The target is a bacterial helix-turn-helix domain-containing protein.

Target sequence: MKTDAHEIIKEKRMELGLSQKQLADKAGLSHNTVYNLESNRVSTNLETYEKICKVLGIKLSSLLE

Starting antibody Fv, with VH and VL each numbered sequentially: VH: QVQLVQSGAEVKKPGSSVKVSCKASGGTKALANLSWVRQAPGQGLEWMGWINAVIDEINYAQKFQGRVIITADESSNTAYMELNSLKSEDTAVYYCAKYLVVKGSSGSGVLRAGFDIWGQGTMVTVSS VL: DIVLTQTPLSLPVSLGDQASISCRSSQSVVDSNGDTLLHWYLQKPGQSPKLLIYKVSNRFSGVPDRFSGSGSGTDFTLKISRVEAEDLGVYFCSQSLNESPETFGAGTKLELK

Every structure and every effect on binding described here comes from computation, not from experiment.

The first design makes the substitution VH Val110Pro in CDR-H3, where valine packs against the target's Met14 and Gly17. This variant is predicted to enhance affinity. Proline keeps those contacts and adds target Leu18; its compact ring probably fits this turn in the target and may steady the CDR loop. It becomes the working design.

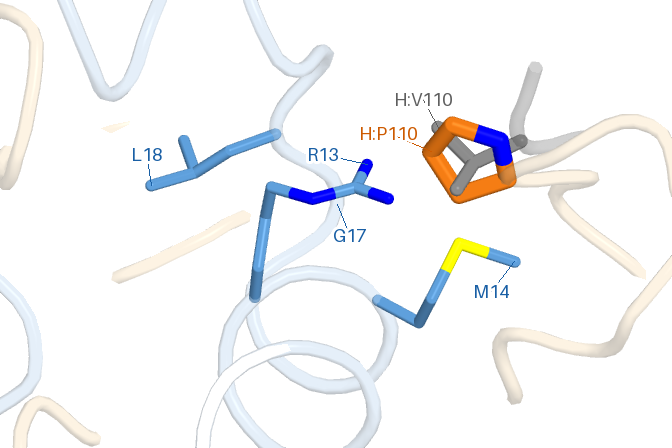
VH Val110Pro near target Arg13, Met14, Gly17 and Leu18, with the old side chain gray, the new one orange and target residues blue. Dashes in these pictures mark polar contacts in a single prediction; the discussion ignores those that don't recur across predictions.

Next come VH Thr28Met, Val54Thr and Pro110Phe together. Thr28, in CDR-H1, hydrogen-bonds to target Lys12; Val54, in CDR-H2, grazes target Leu18, Lys26 and Val55; Pro110 has the packing just gained. Predicted affinity is severely compromised. No reliable pose emerges, so lost hydrogen bonding and crowding by phenylalanine are only possible causes.

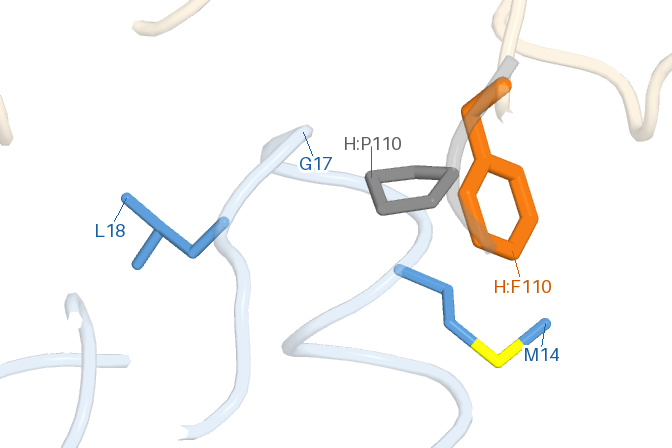
VH Pro110Phe with target Met14, Gly17 and Leu18.

VH Val54Leu alone lengthens the side chain that brushes target Leu18, Lys26 and Val55. The variant is expected to bind more weakly than the working design. Its placement is uncertain, leaving no contacts to explain the loss, and valine stays.

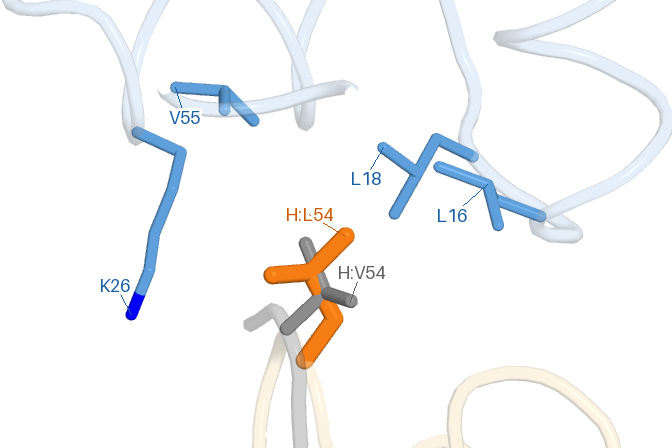
VH Val54Leu with target Leu16, Leu18, Lys26 and Val55.

VH Ala32Tyr replaces a CDR-H1 methyl group that rests on target Leu16. The substitution is predicted to lower affinity sharply. The complex has no dependable pose, but a plausible reading is that an aromatic ring cannot fit where alanine sits.

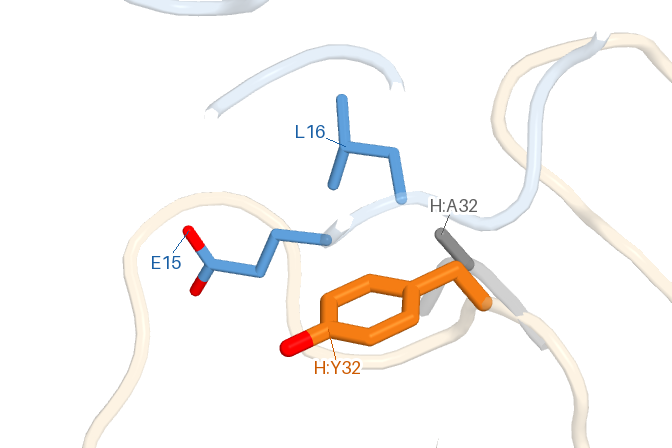
VH Ala32Tyr with target Glu15 and Leu16.

Another design pairs VH Thr28Leu with Val101Leu. Thr28 bonds to target Lys12, while Val101, in CDR-H3, packs against target Gly17. Computed affinity declines, and the binding geometry is unresolved. Leucine lacks threonine's hydroxyl and reaches farther than valine, so either change could be responsible.

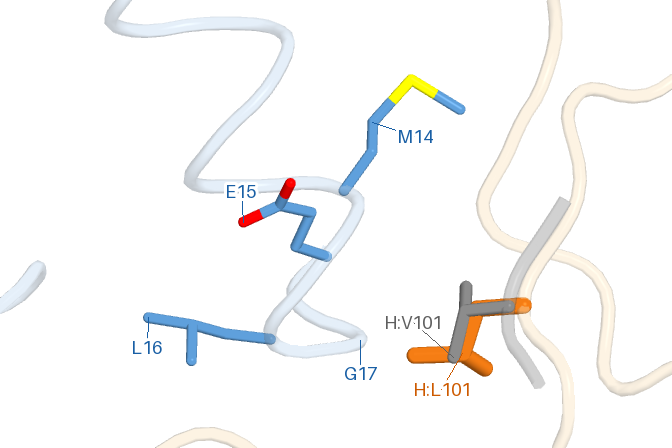
VH Val101Leu with target Met14, Glu15, Leu16 and Gly17.

VH Ser108Gly removes a CDR-H3 side chain that only skims target Met14. In predicted binding, this variant is about level with the working design. Glycine skims Met14 too, suggesting that serine contributes little. The substitution is not kept.

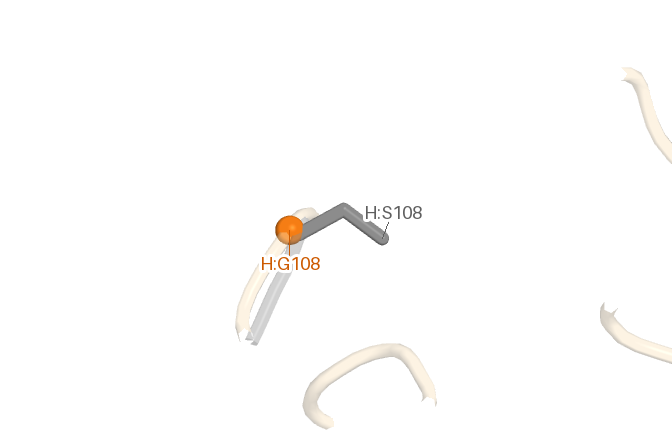
VH Ser108Gly, with no target residue close enough to be drawn.

VH Lys29His changes a CDR-H1 residue that lies against target Leu16, Leu56 and Gly57. It is modelled as lowering affinity. Histidine still packs on Leu16 and Leu56 and hydrogen-bonds to the backbone of Val55 and Leu56, but the Gly57 packing goes, as does the backbone hydrogen bond between VH Thr28 and target Lys12. A short, rigid ring may win its new bonds at a neighbour's expense.

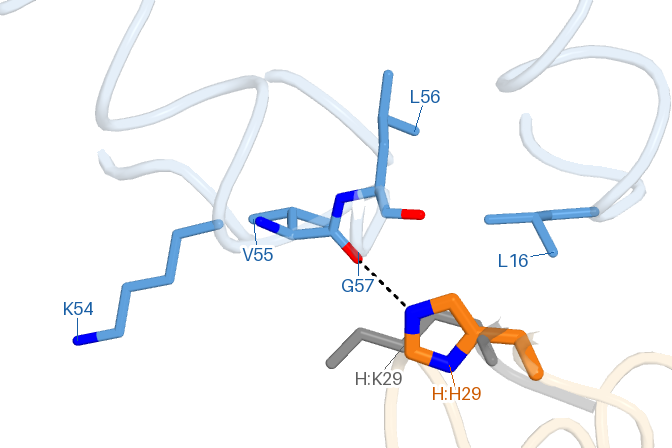
VH Lys29His with target Leu16, Lys54, Val55, Leu56 and Gly57.

VH Val101Asn and Ser108Asn put amides in place of the valine on target Gly17 and the serine just within reach of target Met14. Predicted affinity improves. Asn101 hydrogen-bonds to the Met14 backbone, while Asn108 bonds to target Lys10, makes a backbone hydrogen bond with Arg13 and packs against Gln20. VH Asn33 also gains packing on target Gly17, and VH Gly107 a backbone bond with Lys10. Amides both donate and accept hydrogen bonds, which likely suits this polar surface, though neither substitution is tested alone. Both enter the working design.

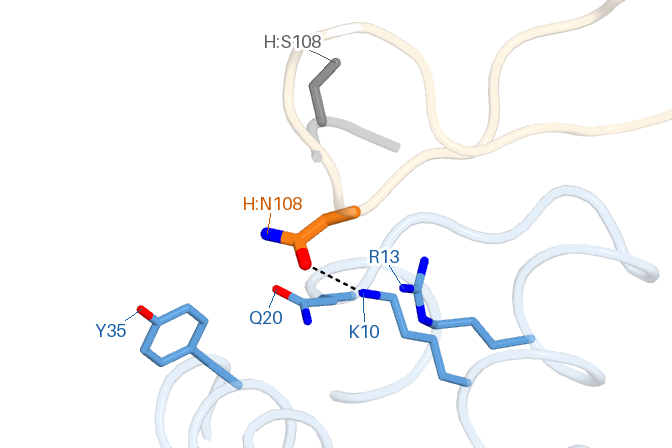
VH Ser108Asn, with the old binder laid onto the new pose, near target Lys10, Arg13, Gln20 and Tyr35.

The next design combines VH Lys29His, Asn101Val and Gly109Thr. Lys29 packs on target Leu16, Leu56 and Gly57, Asn101 bonds to the Met14 backbone, and Gly109 lightly touches Arg13, Met14 and Ser19. The variant is predicted to be a weaker binder than the working design. His29 bonds to the target backbone at Val55 and Gly57, but VH Thr28 again loses its backbone bond with Lys12. Val101 returns to packing on Gly17, Thr109 only grazes Met14, and VH Asn108 leaves Gln20. The recurring Thr28 loss casts suspicion on histidine without clearing the other changes.

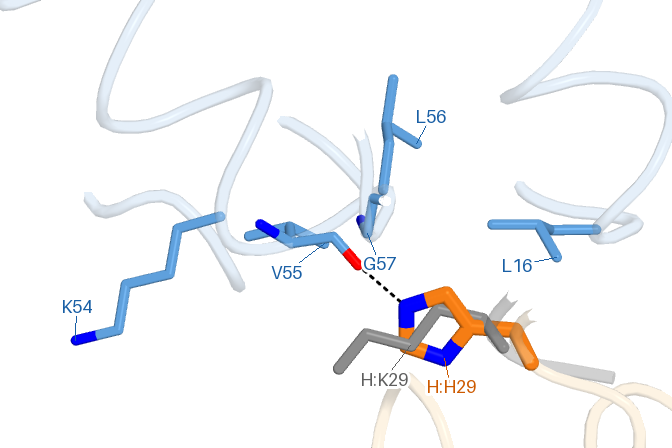
VH Lys29His with target Leu16, Lys54, Val55, Leu56 and Gly57.

VH Lys29Arg, Lys103Arg and Gly109Arg arrive together. Lys29 and Gly109 start with the same contacts as before, and Lys103, in CDR-H3, packs on target Met14. The combination is predicted to raise affinity. Arg29 keeps lysine's packing and adds hydrogen bonds to the target backbone at Lys54 and Val55. Arg103 forms a salt bridge with target Glu7 and packs on Lys10 and Met14, despite Lys10's like charge. Arg109 scarcely meets Met14, and VH Asn101 loses its bond to that residue. Arginine's reach and broad charged tip plausibly outweigh this loss, and all three are carried forward.

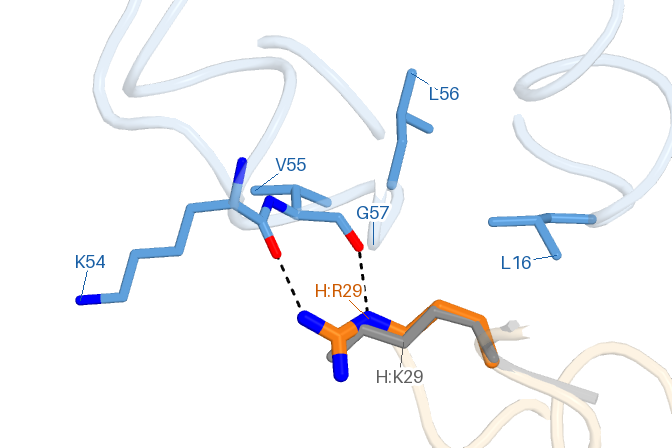
VH Lys29Arg with target Leu16, Lys54, Val55, Leu56 and Gly57.

VH Arg29Lys reverses just one of these, at the residue now bonded to target Lys54 and Val55. Computed affinity is essentially unaltered. Lysine gives up those bonds but keeps the packing on Leu16, Leu56 and Gly57, while VH Arg103 gains a salt bridge with target Glu11. The bonds thus seem dispensable, and the preceding gain may owe more to the CDR-H3 arginines. The working design retains Arg29.

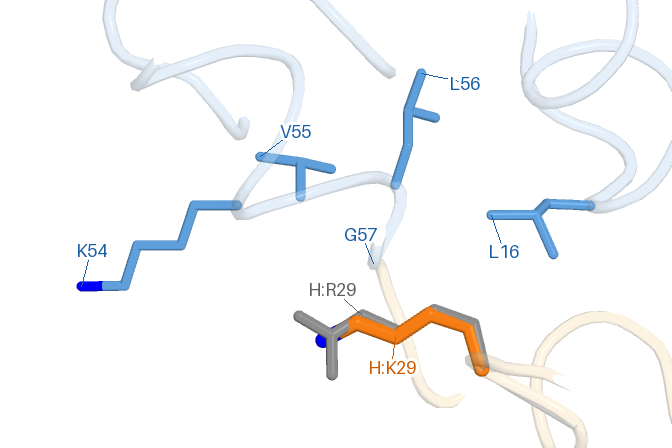
VH Arg29Lys with target Leu16, Lys54, Val55, Leu56 and Gly57.

VH Arg29Lys is then joined by Pro110Asp, changing both the arginine against target Leu16, Leu56 and Gly57 and the proline against Met14, Gly17 and Leu18. This variant is expected to bind far more weakly than the working design, and it finds no trustworthy pose. Since Arg29Lys alone makes little difference, aspartate is the likely cause, perhaps because it puts a charge on a largely nonpolar patch.

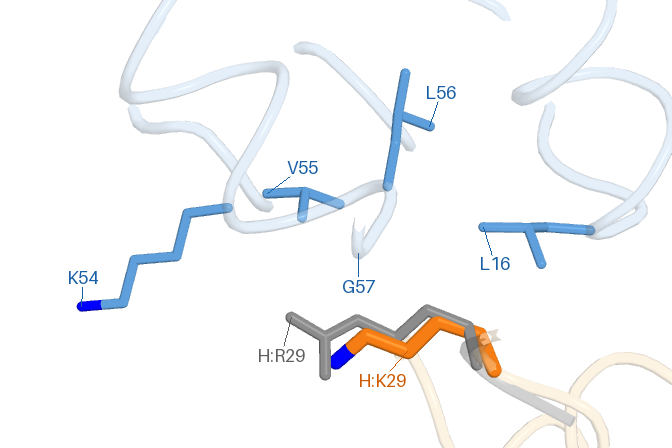
VH Arg29Lys with target Leu16, Lys54, Val55, Leu56 and Gly57.

VH Ala32Leu and Glu57Tyr alter the alanine on target Leu16 and a CDR-H2 glutamate at the fringe of target Gln22. The pair is predicted to reduce affinity greatly. Neither new residue holds a steady contact. VH Asn33 and Val54 gain contacts, but VH Thr28 loses its backbone bond with target Lys12, Arg29 its packing on Leu56, and Arg103 its salt bridge with Glu7. As with tyrosine, bulk at VH position 32 may displace the binder, although Glu57Tyr could share the blame.

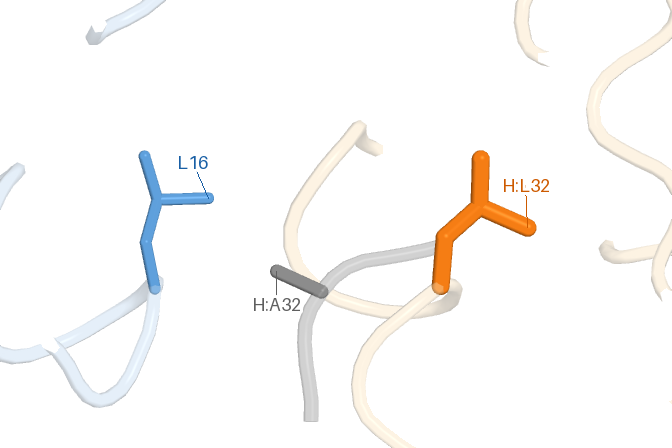
VH Ala32Leu with target Leu16.

VH Pro110Trp swaps out the ring nestled against target Met14, Gly17 and Leu18. Modelled affinity falls steeply. Tryptophan merely brushes target Arg13, VH Arg103 loses its salt bridge with Glu7 and packing on Lys10, and VH Asn108 loses its backbone bond with Arg13. The indole is probably too large and pushes CDR-H3 out of place, so hydrophobicity alone does not seem sufficient here.

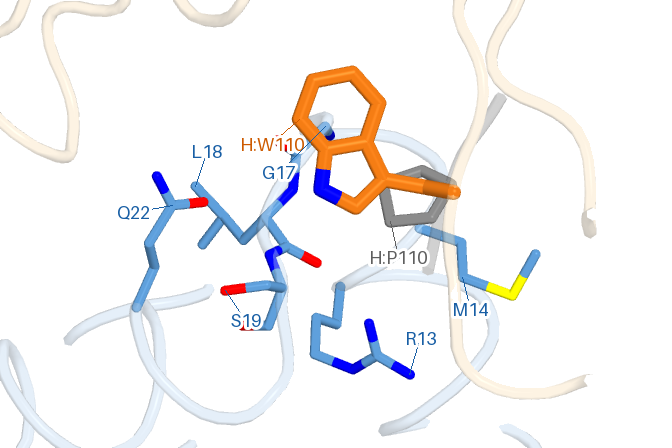
VH Pro110Trp with target Arg13, Met14, Gly17, Leu18, Ser19 and Gln22.

VH Arg103Ser, Gly107Pro and Pro110Arg all fall in CDR-H3. Arg103 engages target Glu7, Lys10 and Met14, Gly107 grazes Met14, and Pro110 covers Met14, Gly17 and Leu18. The variant is predicted to be a much weaker binder than the working design. Ser103 and Pro107 make only glancing contact, Arg110 has no stable partner, and VH Asn108 loses its bond to target Lys10. Losing the salt bridge and the proline's packing together probably hurts, but their shares cannot be separated.

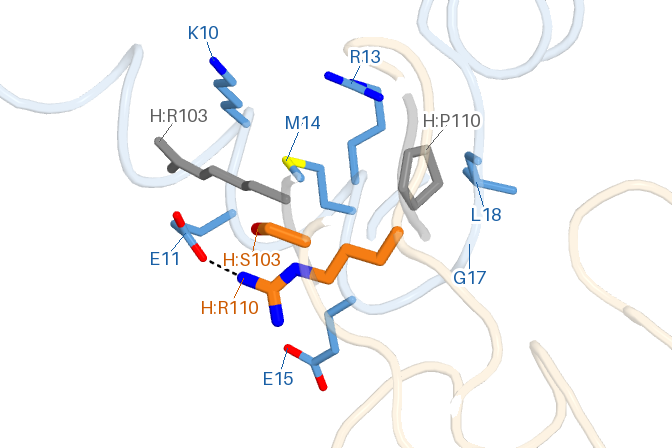
VH Pro110Arg and Arg103Ser with target Lys10, Glu11, Arg13, Met14, Glu15, Gly17 and Leu18.

The best design overall carries VH Lys29Arg, Val101Asn, Lys103Arg, Ser108Asn, Gly109Arg and Val110Pro, with VL unchanged. It is predicted to bind far better than the starting antibody, with moderate confidence in the modelled interface.

Final sequence: VH: QVQLVQSGAEVKKPGSSVKVSCKASGGTRALANLSWVRQAPGQGLEWMGWINAVIDEINYAQKFQGRVIITADESSNTAYMELNSLKSEDTAVYYCAKYLNVRGSSGNRPLRAGFDIWGQGTMVTVSS VL: DIVLTQTPLSLPVSLGDQASISCRSSQSVVDSNGDTLLHWYLQKPGQSPKLLIYKVSNRFSGVPDRFSGSGSGTDFTLKISRVEAEDLGVYFCSQSLNESPETFGAGTKLELK

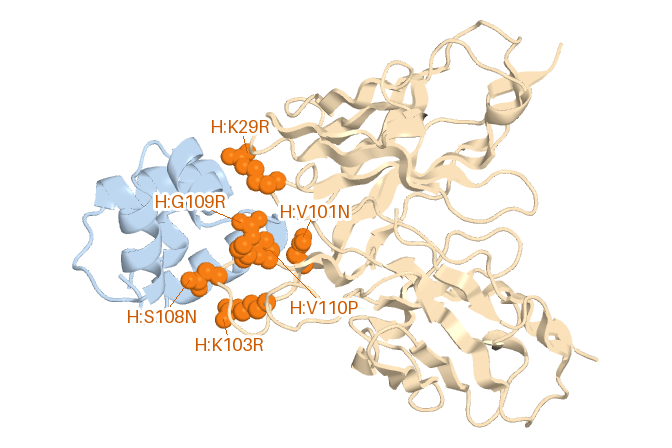
The final complex, with the target pale blue, the binder pale orange and side chains that differ from the start as orange spheres.

For this target, the predictions favor a VH-led interface built around the target's stretch from Met14 to Leu18. They favor compact, nonpolar side chains there: proline at VH 110 against Met14, Gly17 and Leu18, and alanine at VH 32 against Leu16. VH 29 suits a long, flexible arginine or lysine lying across target Leu16, Leu56 and Gly57.

Around this core, the predictions favor polar partners, though those in CDR-H3 were introduced in groups. VH Arg103 reaches target Glu7, Asn108 engages Lys10, Arg13 and Gln20, and Asn101 bonds to the backbone, at Glu15 in the final model. Retained contacts complete the interface: VH Thr28 with target Lys12, Asn52 with the Leu16 backbone, Ile55 with Leu18 and Gln22, and Asp56 with Lys26.

The predictions disfavor bulky or charged residues at VH 110, larger ones at VH 32, leucine at VH 54 and histidine at VH 29. A new hydrogen bond appears to be worth little if it costs the neighbouring residues their fit.